The target was the C1q domain-containing protein from Potamilus streckersoni.

Target sequence: MCGANPVSFSVYLAHYTTHLGDHQVIKYDGVLTNEGNGYNPITGIFTCPEEGLYLFSFFTATLNEHKTWVELVVDGAGVSHAVSEGVRGGHDDQGGNVAILRIRAGQSVWIAIHGGADAELDSLDGYRHVTFSGVRLSG

Starting nanobody, numbered sequentially along the chain: EVQLVESGGGLVQTGGSLRLSCTASGSTSSLGFMGWYRQVPGTQYELVAGISLTGGTVYEDSVKGRFTISRDNAKNTLYLQMNSLKPEDTGMYYCAGFFIRSGEVSWGQGTQVTVSS

Computed backbone of the complex, before any changes:
């Protein structure tokens, strides 16, 4: 493929996080890839620098009977969901989803807690279970 | 270079209202997402409300329904209408602008909001 402006990110939550409220934006603070600088770890928000068709993937994880639902949000509109629910006895659970979406330049995309209060995310710098990634597939 | 200047903070009683403004000047053509952040002493900065270049909004759950973020791209101005204020809304409020493609961030100097019981 010809050298279009590459846009991609792969980010993860580098710390165990609790007490997240409904609609709270997940701030992925570990950055593996951020081509085009669309993802900002201060906000947890991807702002589209180049319009196109994008693939997004996201995963959530929980421990010890905790249940967390998350939502992929485009400019405030929820478009896809994932859930994880840990079980008694110290077992982890991880769930995720993928969406392919046309995104306009300047639109913002994020992952938020979807329903429930006091949500938990089981992820560490050495155990990167809670992730968010995106890539521009075409113009 | 870009300069962000906040205004509109102050002292208000519980149940009152304030409107914060943030005007960007300088090389503003690449400003994308903008937001209001607050810092309560002893804590990190937290996003109160944000708005994309195309008008998509995000709110901290505790302010949803009480605060309204808006922007006027022609005037390079960001607003936060704060209604039904509570003592827990007290803090230093900062305007932030996030540049498309460069990934640079500009911060204002902050404006103090104090809500008395």
């Amino acid at each position: 493929m010809c050298g279009a402006n590459p846009v991609s990110f792969s980010v993860y939550l580098a710390h165990y996080t609790t007490h997240l409220g409904d609609h709270q934006v997940i701030k992925y603070d570990g950055v593996l890839t951020n081509e085009g600088n669309g993802y900002n770890p201060i906000t947890g928000i991807f702002t589209c620098p180049e319009e196109g068709l994008y693939l997004f993937s996201f995963f959530t994880a929980t421990l010890n009977e905790h249940k967390t639902w998350v939502e992929l949000v485009v400019d405030g509109a929820g478009v896809s969901h994932a859930v994880s629910e840990g079980v008694r006895g110290g077992h982890d659970d991880q769930g995720g989803n993928v969406a392919i979406l046309r995104i306009r330049a300047g639109q913002s995309v994020w992952i938020a807690i979807h329903g429930g209060a006091d949500a938990e995310l089981d992820s560490l710098d050495g155990y990167r279970h809670v992730t968010f990634s995106g890539v521009r597939l075409s113009g | 270079e870009v300069q962000l200047v906040e205004s509109g903070g102050g002292l208000v009683q519980t149940g009152g209202s304030l409107r914060l403004s943030c005007t960007a000047s300088g090389s503003t053509s690449s400003l994308g997402f903008m937001g209001w952040y607050r810092q309560v002493p002893g804590t990190q900065y937290e996003l109160v409300a944000g708005i994309s270049l195309t008008g998509g909004t995000v709110y901290e759950d505790s302010v949803k329904g009480r605060f309204t973020i808006s922007r006027d791209n022609a005037k390079n101005t960001l607003y936060l209408q704060m209604n039904s204020l509570k003592p827990e809304d007290t803090g230093m409020y900062y305007c932030a602008g996030f540049f498309i493609r460069s990934g640079e961030v500009s911060w204002g100097q902050g404006t103090q909001v104090t809500v008395s019981s």

The structures and effects described here are predictions from a structural model, and none was measured.

Changing S to T at binder position 102, in CDR3, was computed to leave binding about the same. S102 only grazed the target's N37, and T102 did likewise, so the added methyl group apparently had little to work with. Binder I100 picked up packing against target T47, without a clear benefit. The starting sequence remained the working design.

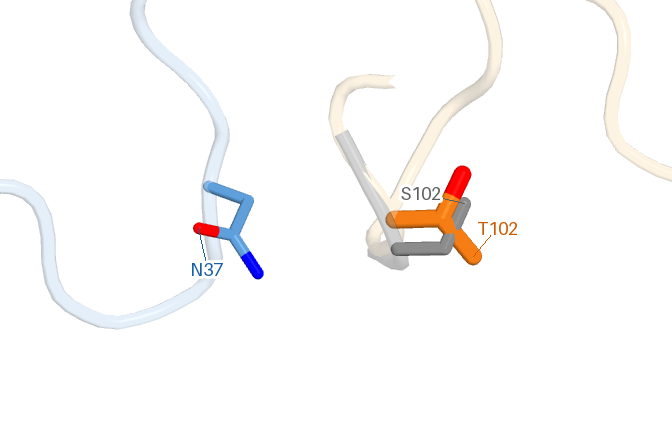
S to T at position 102 beside target N37, with the old side chain in gray, the new one in orange and target residues in blue. Throughout, dashed lines are the polar contacts of just the one model drawn; the text goes by what most predictions agree on, which may be fewer bonds.

A variant combining F to W at position 33, in CDR1, with T to I at position 54, in CDR2, was judged far worse than the working design in predicted binding. F33 had packed against target I45, while T54 had hydrogen-bonded to target D75 and rested against Q107. The model could not place the variant reliably. The larger ring may have crowded the interface, and isoleucine cannot supply the side-chain hydrogen bond, but the two effects could not be separated. Both changes were dropped.

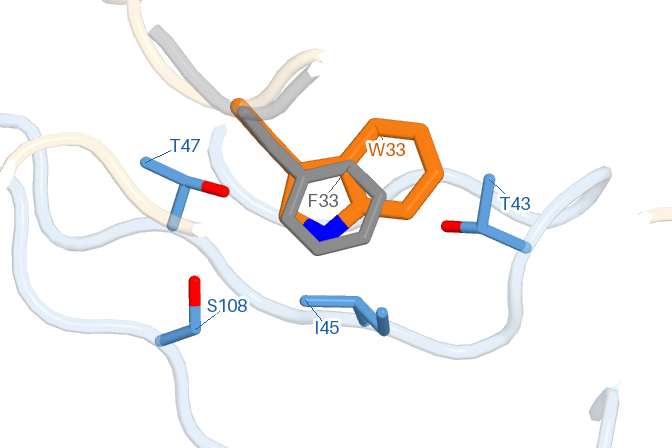
F to W at position 33, with target T43, I45, T47 and S108.

With F to E at position 33, predicted binding trailed that of the working design by a wide margin. No dependable binding pose emerged. The phenyl ring had offered target I45 a nonpolar partner, whereas a charged carboxylate is costly to shield from water. The site probably suited the shape and hydrophobicity of F33, which stayed.

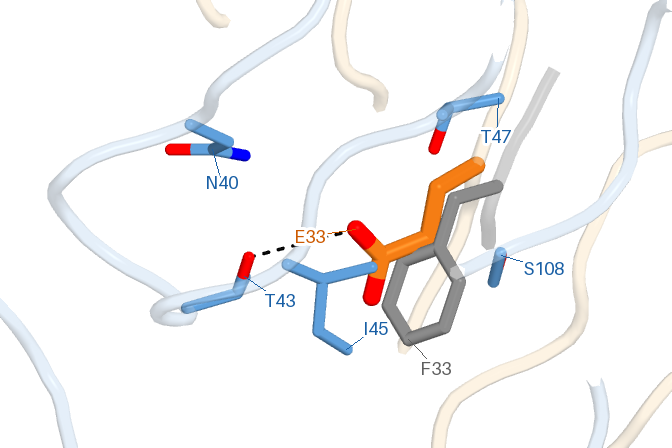
F to E at position 33, with target N40, T43, I45, T47 and S108.

The predicted effect of T to Y at position 54 was strongly unfavorable for binding. The variant had no trustworthy placement on the target. Tyrosine has a hydroxyl, but carries it at the far end of a bulky ring. It probably could not reproduce the compact fit that let T54 bond to target D75 while lying against Q107, and the change was discarded.

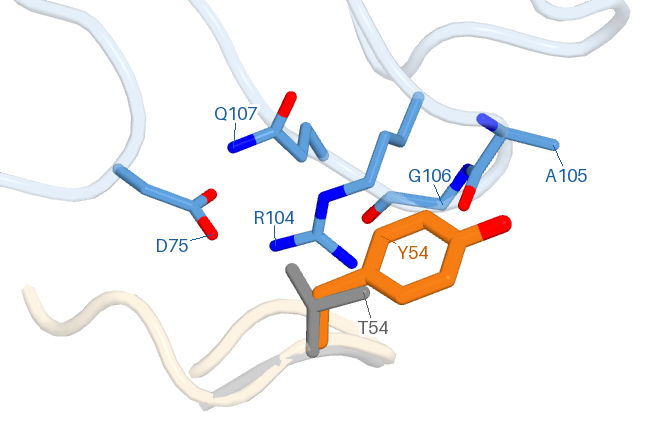
T to Y at position 54, with the variant laid onto the earlier design's pose near target D75, R104, A105, G106 and Q107.

Per the model, Y to D at position 59, in CDR2, probably left recognition of the target intact. Both residues made only glancing contact with target H23. Tolerance of so drastic a swap, from aromatic to small and acidic, suggested that this side chain contributed little to the interface. The working design kept Y59.

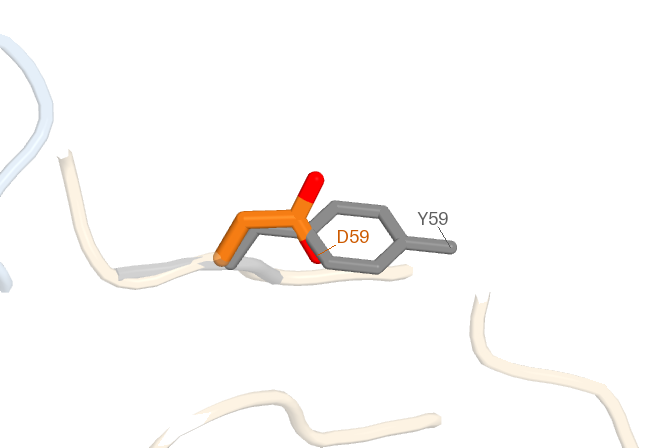
Y to D at position 59, with no target residue close enough to be drawn.

Changing S to N at position 52, also in CDR2, seemed to hurt predicted binding badly. S52 had hydrogen-bonded to target D75, and the variant could not be positioned with confidence. Asparagine can also donate hydrogen bonds, but its longer amide may not have fitted where the small hydroxyl did. S52 was retained.

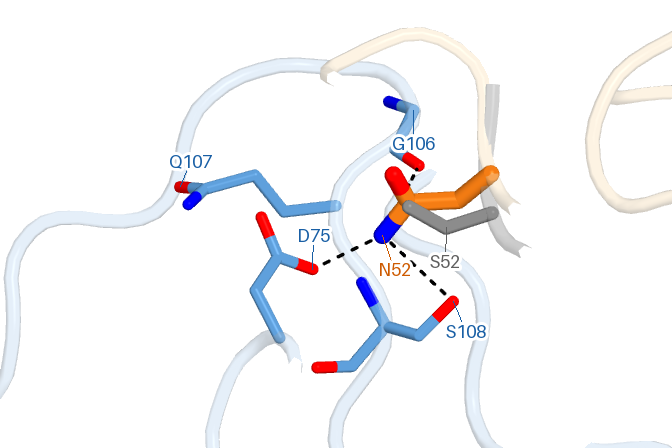
S to N at position 52, with target D75, G106, Q107 and S108.

Much weaker binding was computed for F to R at position 98, in CDR3. F98 had lain against target N40, I42 and T43, and with arginine the model found no convincing complex. A long, positively charged side chain was probably hard to accommodate against these uncharged residues. The change was not kept.

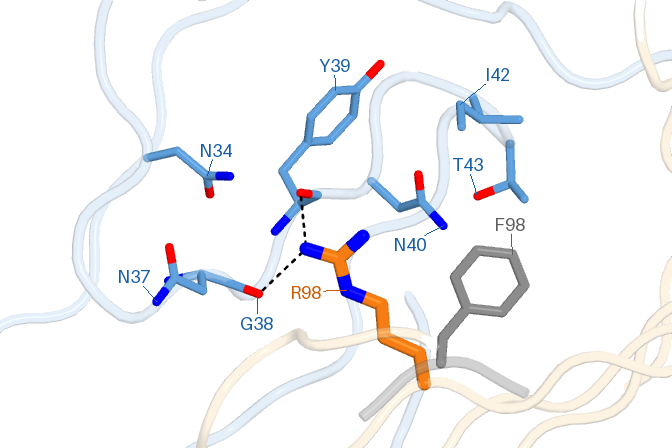
F to R at position 98, with nearby target residues including N37, N40, I42 and T43.

The variant with T to S at position 54 was compared with the working design, and its predicted binding was judged far worse. Its pose was uncertain, even though serine kept a hydroxyl that could in principle reach target D75. Threonine's methyl group may have supplied the packing against target Q107 or held the hydroxyl in the proper orientation. Together with the tyrosine result, this suggested that the site required shape as well as polarity, and T54 stayed.

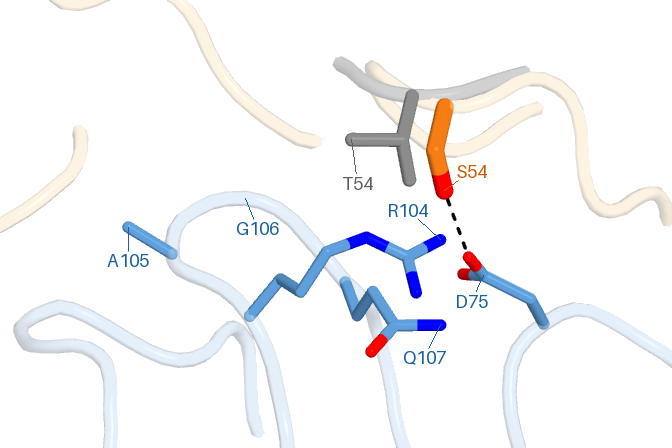
T to S at position 54, with target D75, R104, A105, G106 and Q107.

With F to H at position 33 and S to Y at position 102, predicted binding fell far behind that of the working design. Again there was no reliable pose. Histidine offered a more polar ring to target I45, and tyrosine added bulk where S102 had just brushed target N37. The earlier glutamate result made position 33 a plausible cause, but neither change was tested alone. Neither was carried forward.

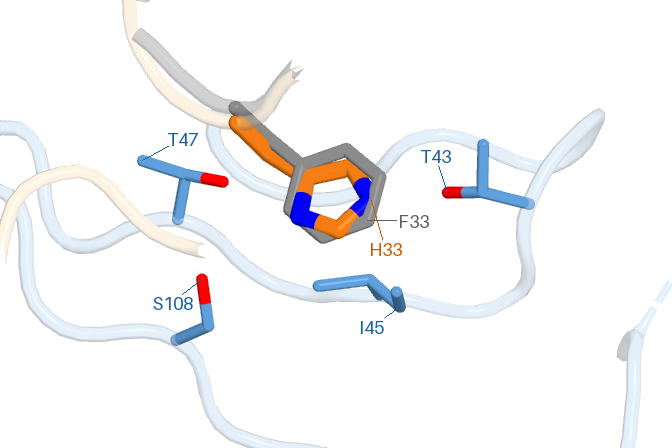
F to H at position 33, with target T43, I45, T47 and S108.

The predicted effect of E to G at position 104, in CDR3, was favorable for binding. E104 had made no consistent contact with the target, and G104 only skimmed target N40, too little to explain the gain. Removing an unpaired charge or allowing the loop to bend differently may have helped. This variant became the working design.

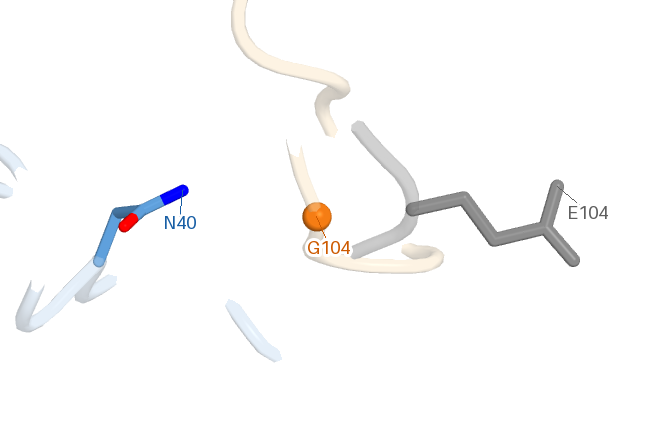
E to G at position 104, beside target N40.

Per the model, R to G at position 101, in CDR3, probably enhanced recognition of the target. R101 had packed against target P49 and hydrogen-bonded to its backbone. G101 gave up both contacts and kept only the hydrogen bond from its own backbone to target N37. Lost contacts do not explain an improvement, though immobilizing a long arginine may have cost more than it returned. G101 joined G104 in the working design.

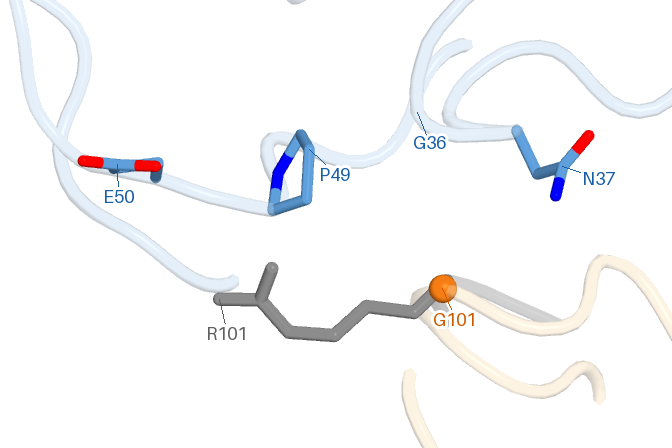
R to G at position 101, with target G36, N37, P49 and E50.

Tried on this updated background, S to N at position 52 seemed to hurt predicted binding severely. As before, a complex with S52 bonded to target D75 gave way to one the model could not settle on. The two CDR3 glycines evidently did not relax the demands on CDR2, and S52 stayed.

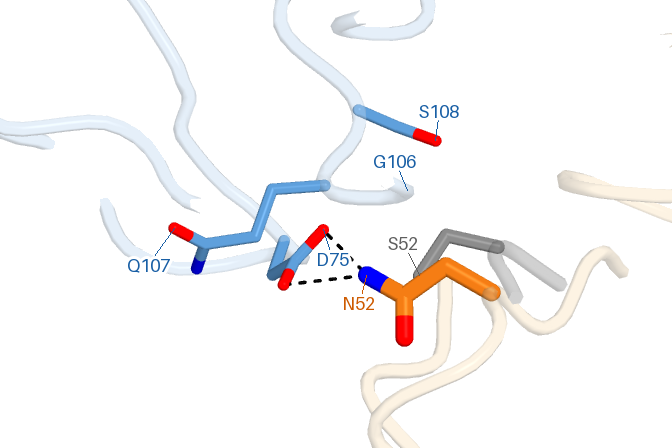
S to N at position 52, with target D75, G106, Q107 and S108.

Tighter binding was computed for F to N at position 98 together with G to S at position 103, both in CDR3. N98 still packed against target N40 and T43, lost the contact with I42 and added a hydrogen bond to T43. G103 had lightly touched target N37 and N40, whereas S103 formed a backbone hydrogen bond to N40.

Other binder residues adjusted too. G104 gained a backbone hydrogen bond to target N40, V105 took over the packing on target I42, and framework Y45 made a backbone hydrogen bond to target K27, while I100 lost its packing on target T47. The loop appeared to have reseated, with a small neutral amide suiting this partly polar patch where arginine had not. Neither change could be credited alone, and both entered the working design.

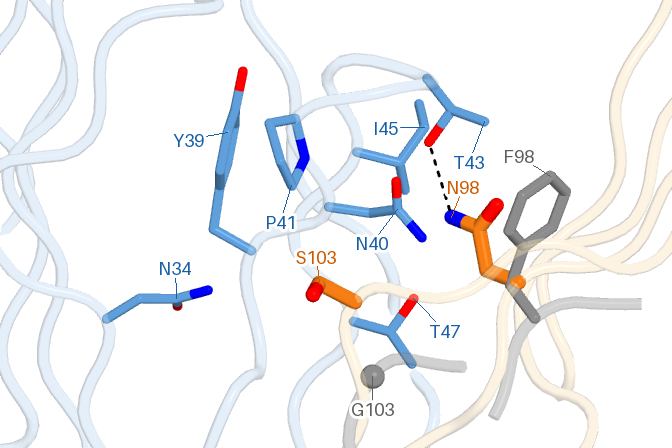
F to N at position 98 and G to S at position 103, with nearby target residues including Y39, N40, P41, T43 and I45.

The variant with V to A at position 58, in CDR2, was judged better than the working design in predicted binding. Both side chains packed against target W110, so the contacts did not reveal why. A lone methyl group may have let the binder sit more comfortably against the large indole ring. A58 was carried forward.

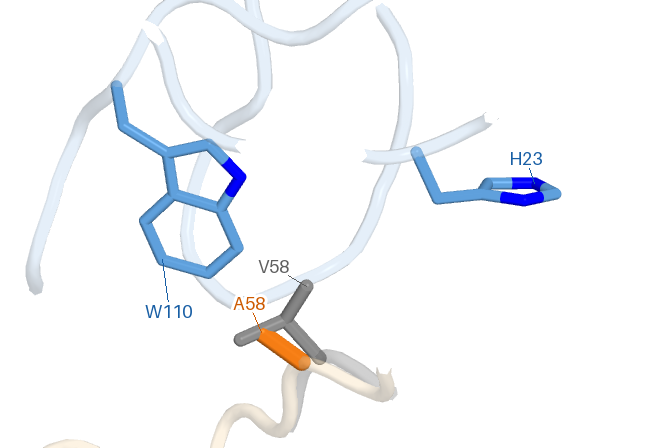
V to A at position 58, with target H23 and W110.

With S to T at position 102 on this background, predicted binding resembled that of the working design. S102 had skirted target N37 and N40, and T102 skirted only N37. The position still seemed peripheral, and S102 was kept.

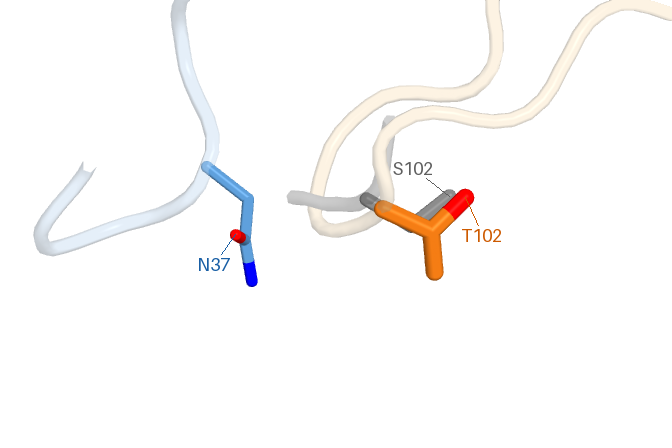
S to T at position 102, beside target N37.

The best design overall carried V to A at position 58, F to N at 98, R to G at 101, G to S at 103 and E to G at 104. Its predicted binding was far better than that of the starting nanobody, and its interface was modelled with confidence.

Final sequence: EVQLVESGGGLVQTGGSLRLSCTASGSTSSLGFMGWYRQVPGTQYELVAGISLTGGTAYEDSVKGRFTISRDNAKNTLYLQMNSLKPEDTGMYYCAGNFIGSSGVSWGQGTQVTVSS

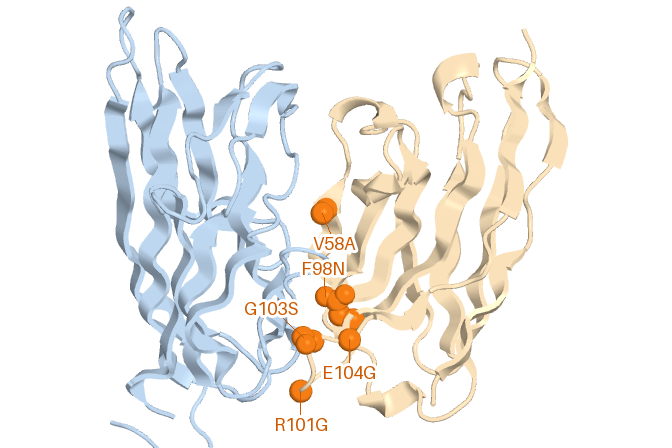
The whole final complex, with the target in pale blue, the binder in pale orange and the side chains that differ from the start as orange spheres.

The predictions favored a binder that preserved a precise fit in CDR1 and CDR2. That meant a phenyl ring at position 33 against target I45 and W110, and small hydroxyl-bearing residues, S52 and T54, bonded to target D75. Binder L53 and T54 packed against target G106, with T54 also meeting Q107, and a small nonpolar residue at position 58 suited target W110.

In CDR3, the model preferred compact, uncharged residues. N98 bonded to target T43, V105 covered target I42, and the backbone at positions 101, 103 and 104 bonded to target N37 and N40. Positions 59 and 102 tolerated aspartate and threonine, respectively, without gain. The changes to avoid were glutamate at 33, a longer amide at 52, either a bulky ring or loss of the methyl group at 54, and arginine at 98. At positions 101 and 104, glycine was predicted to serve better than the original long, charged side chains.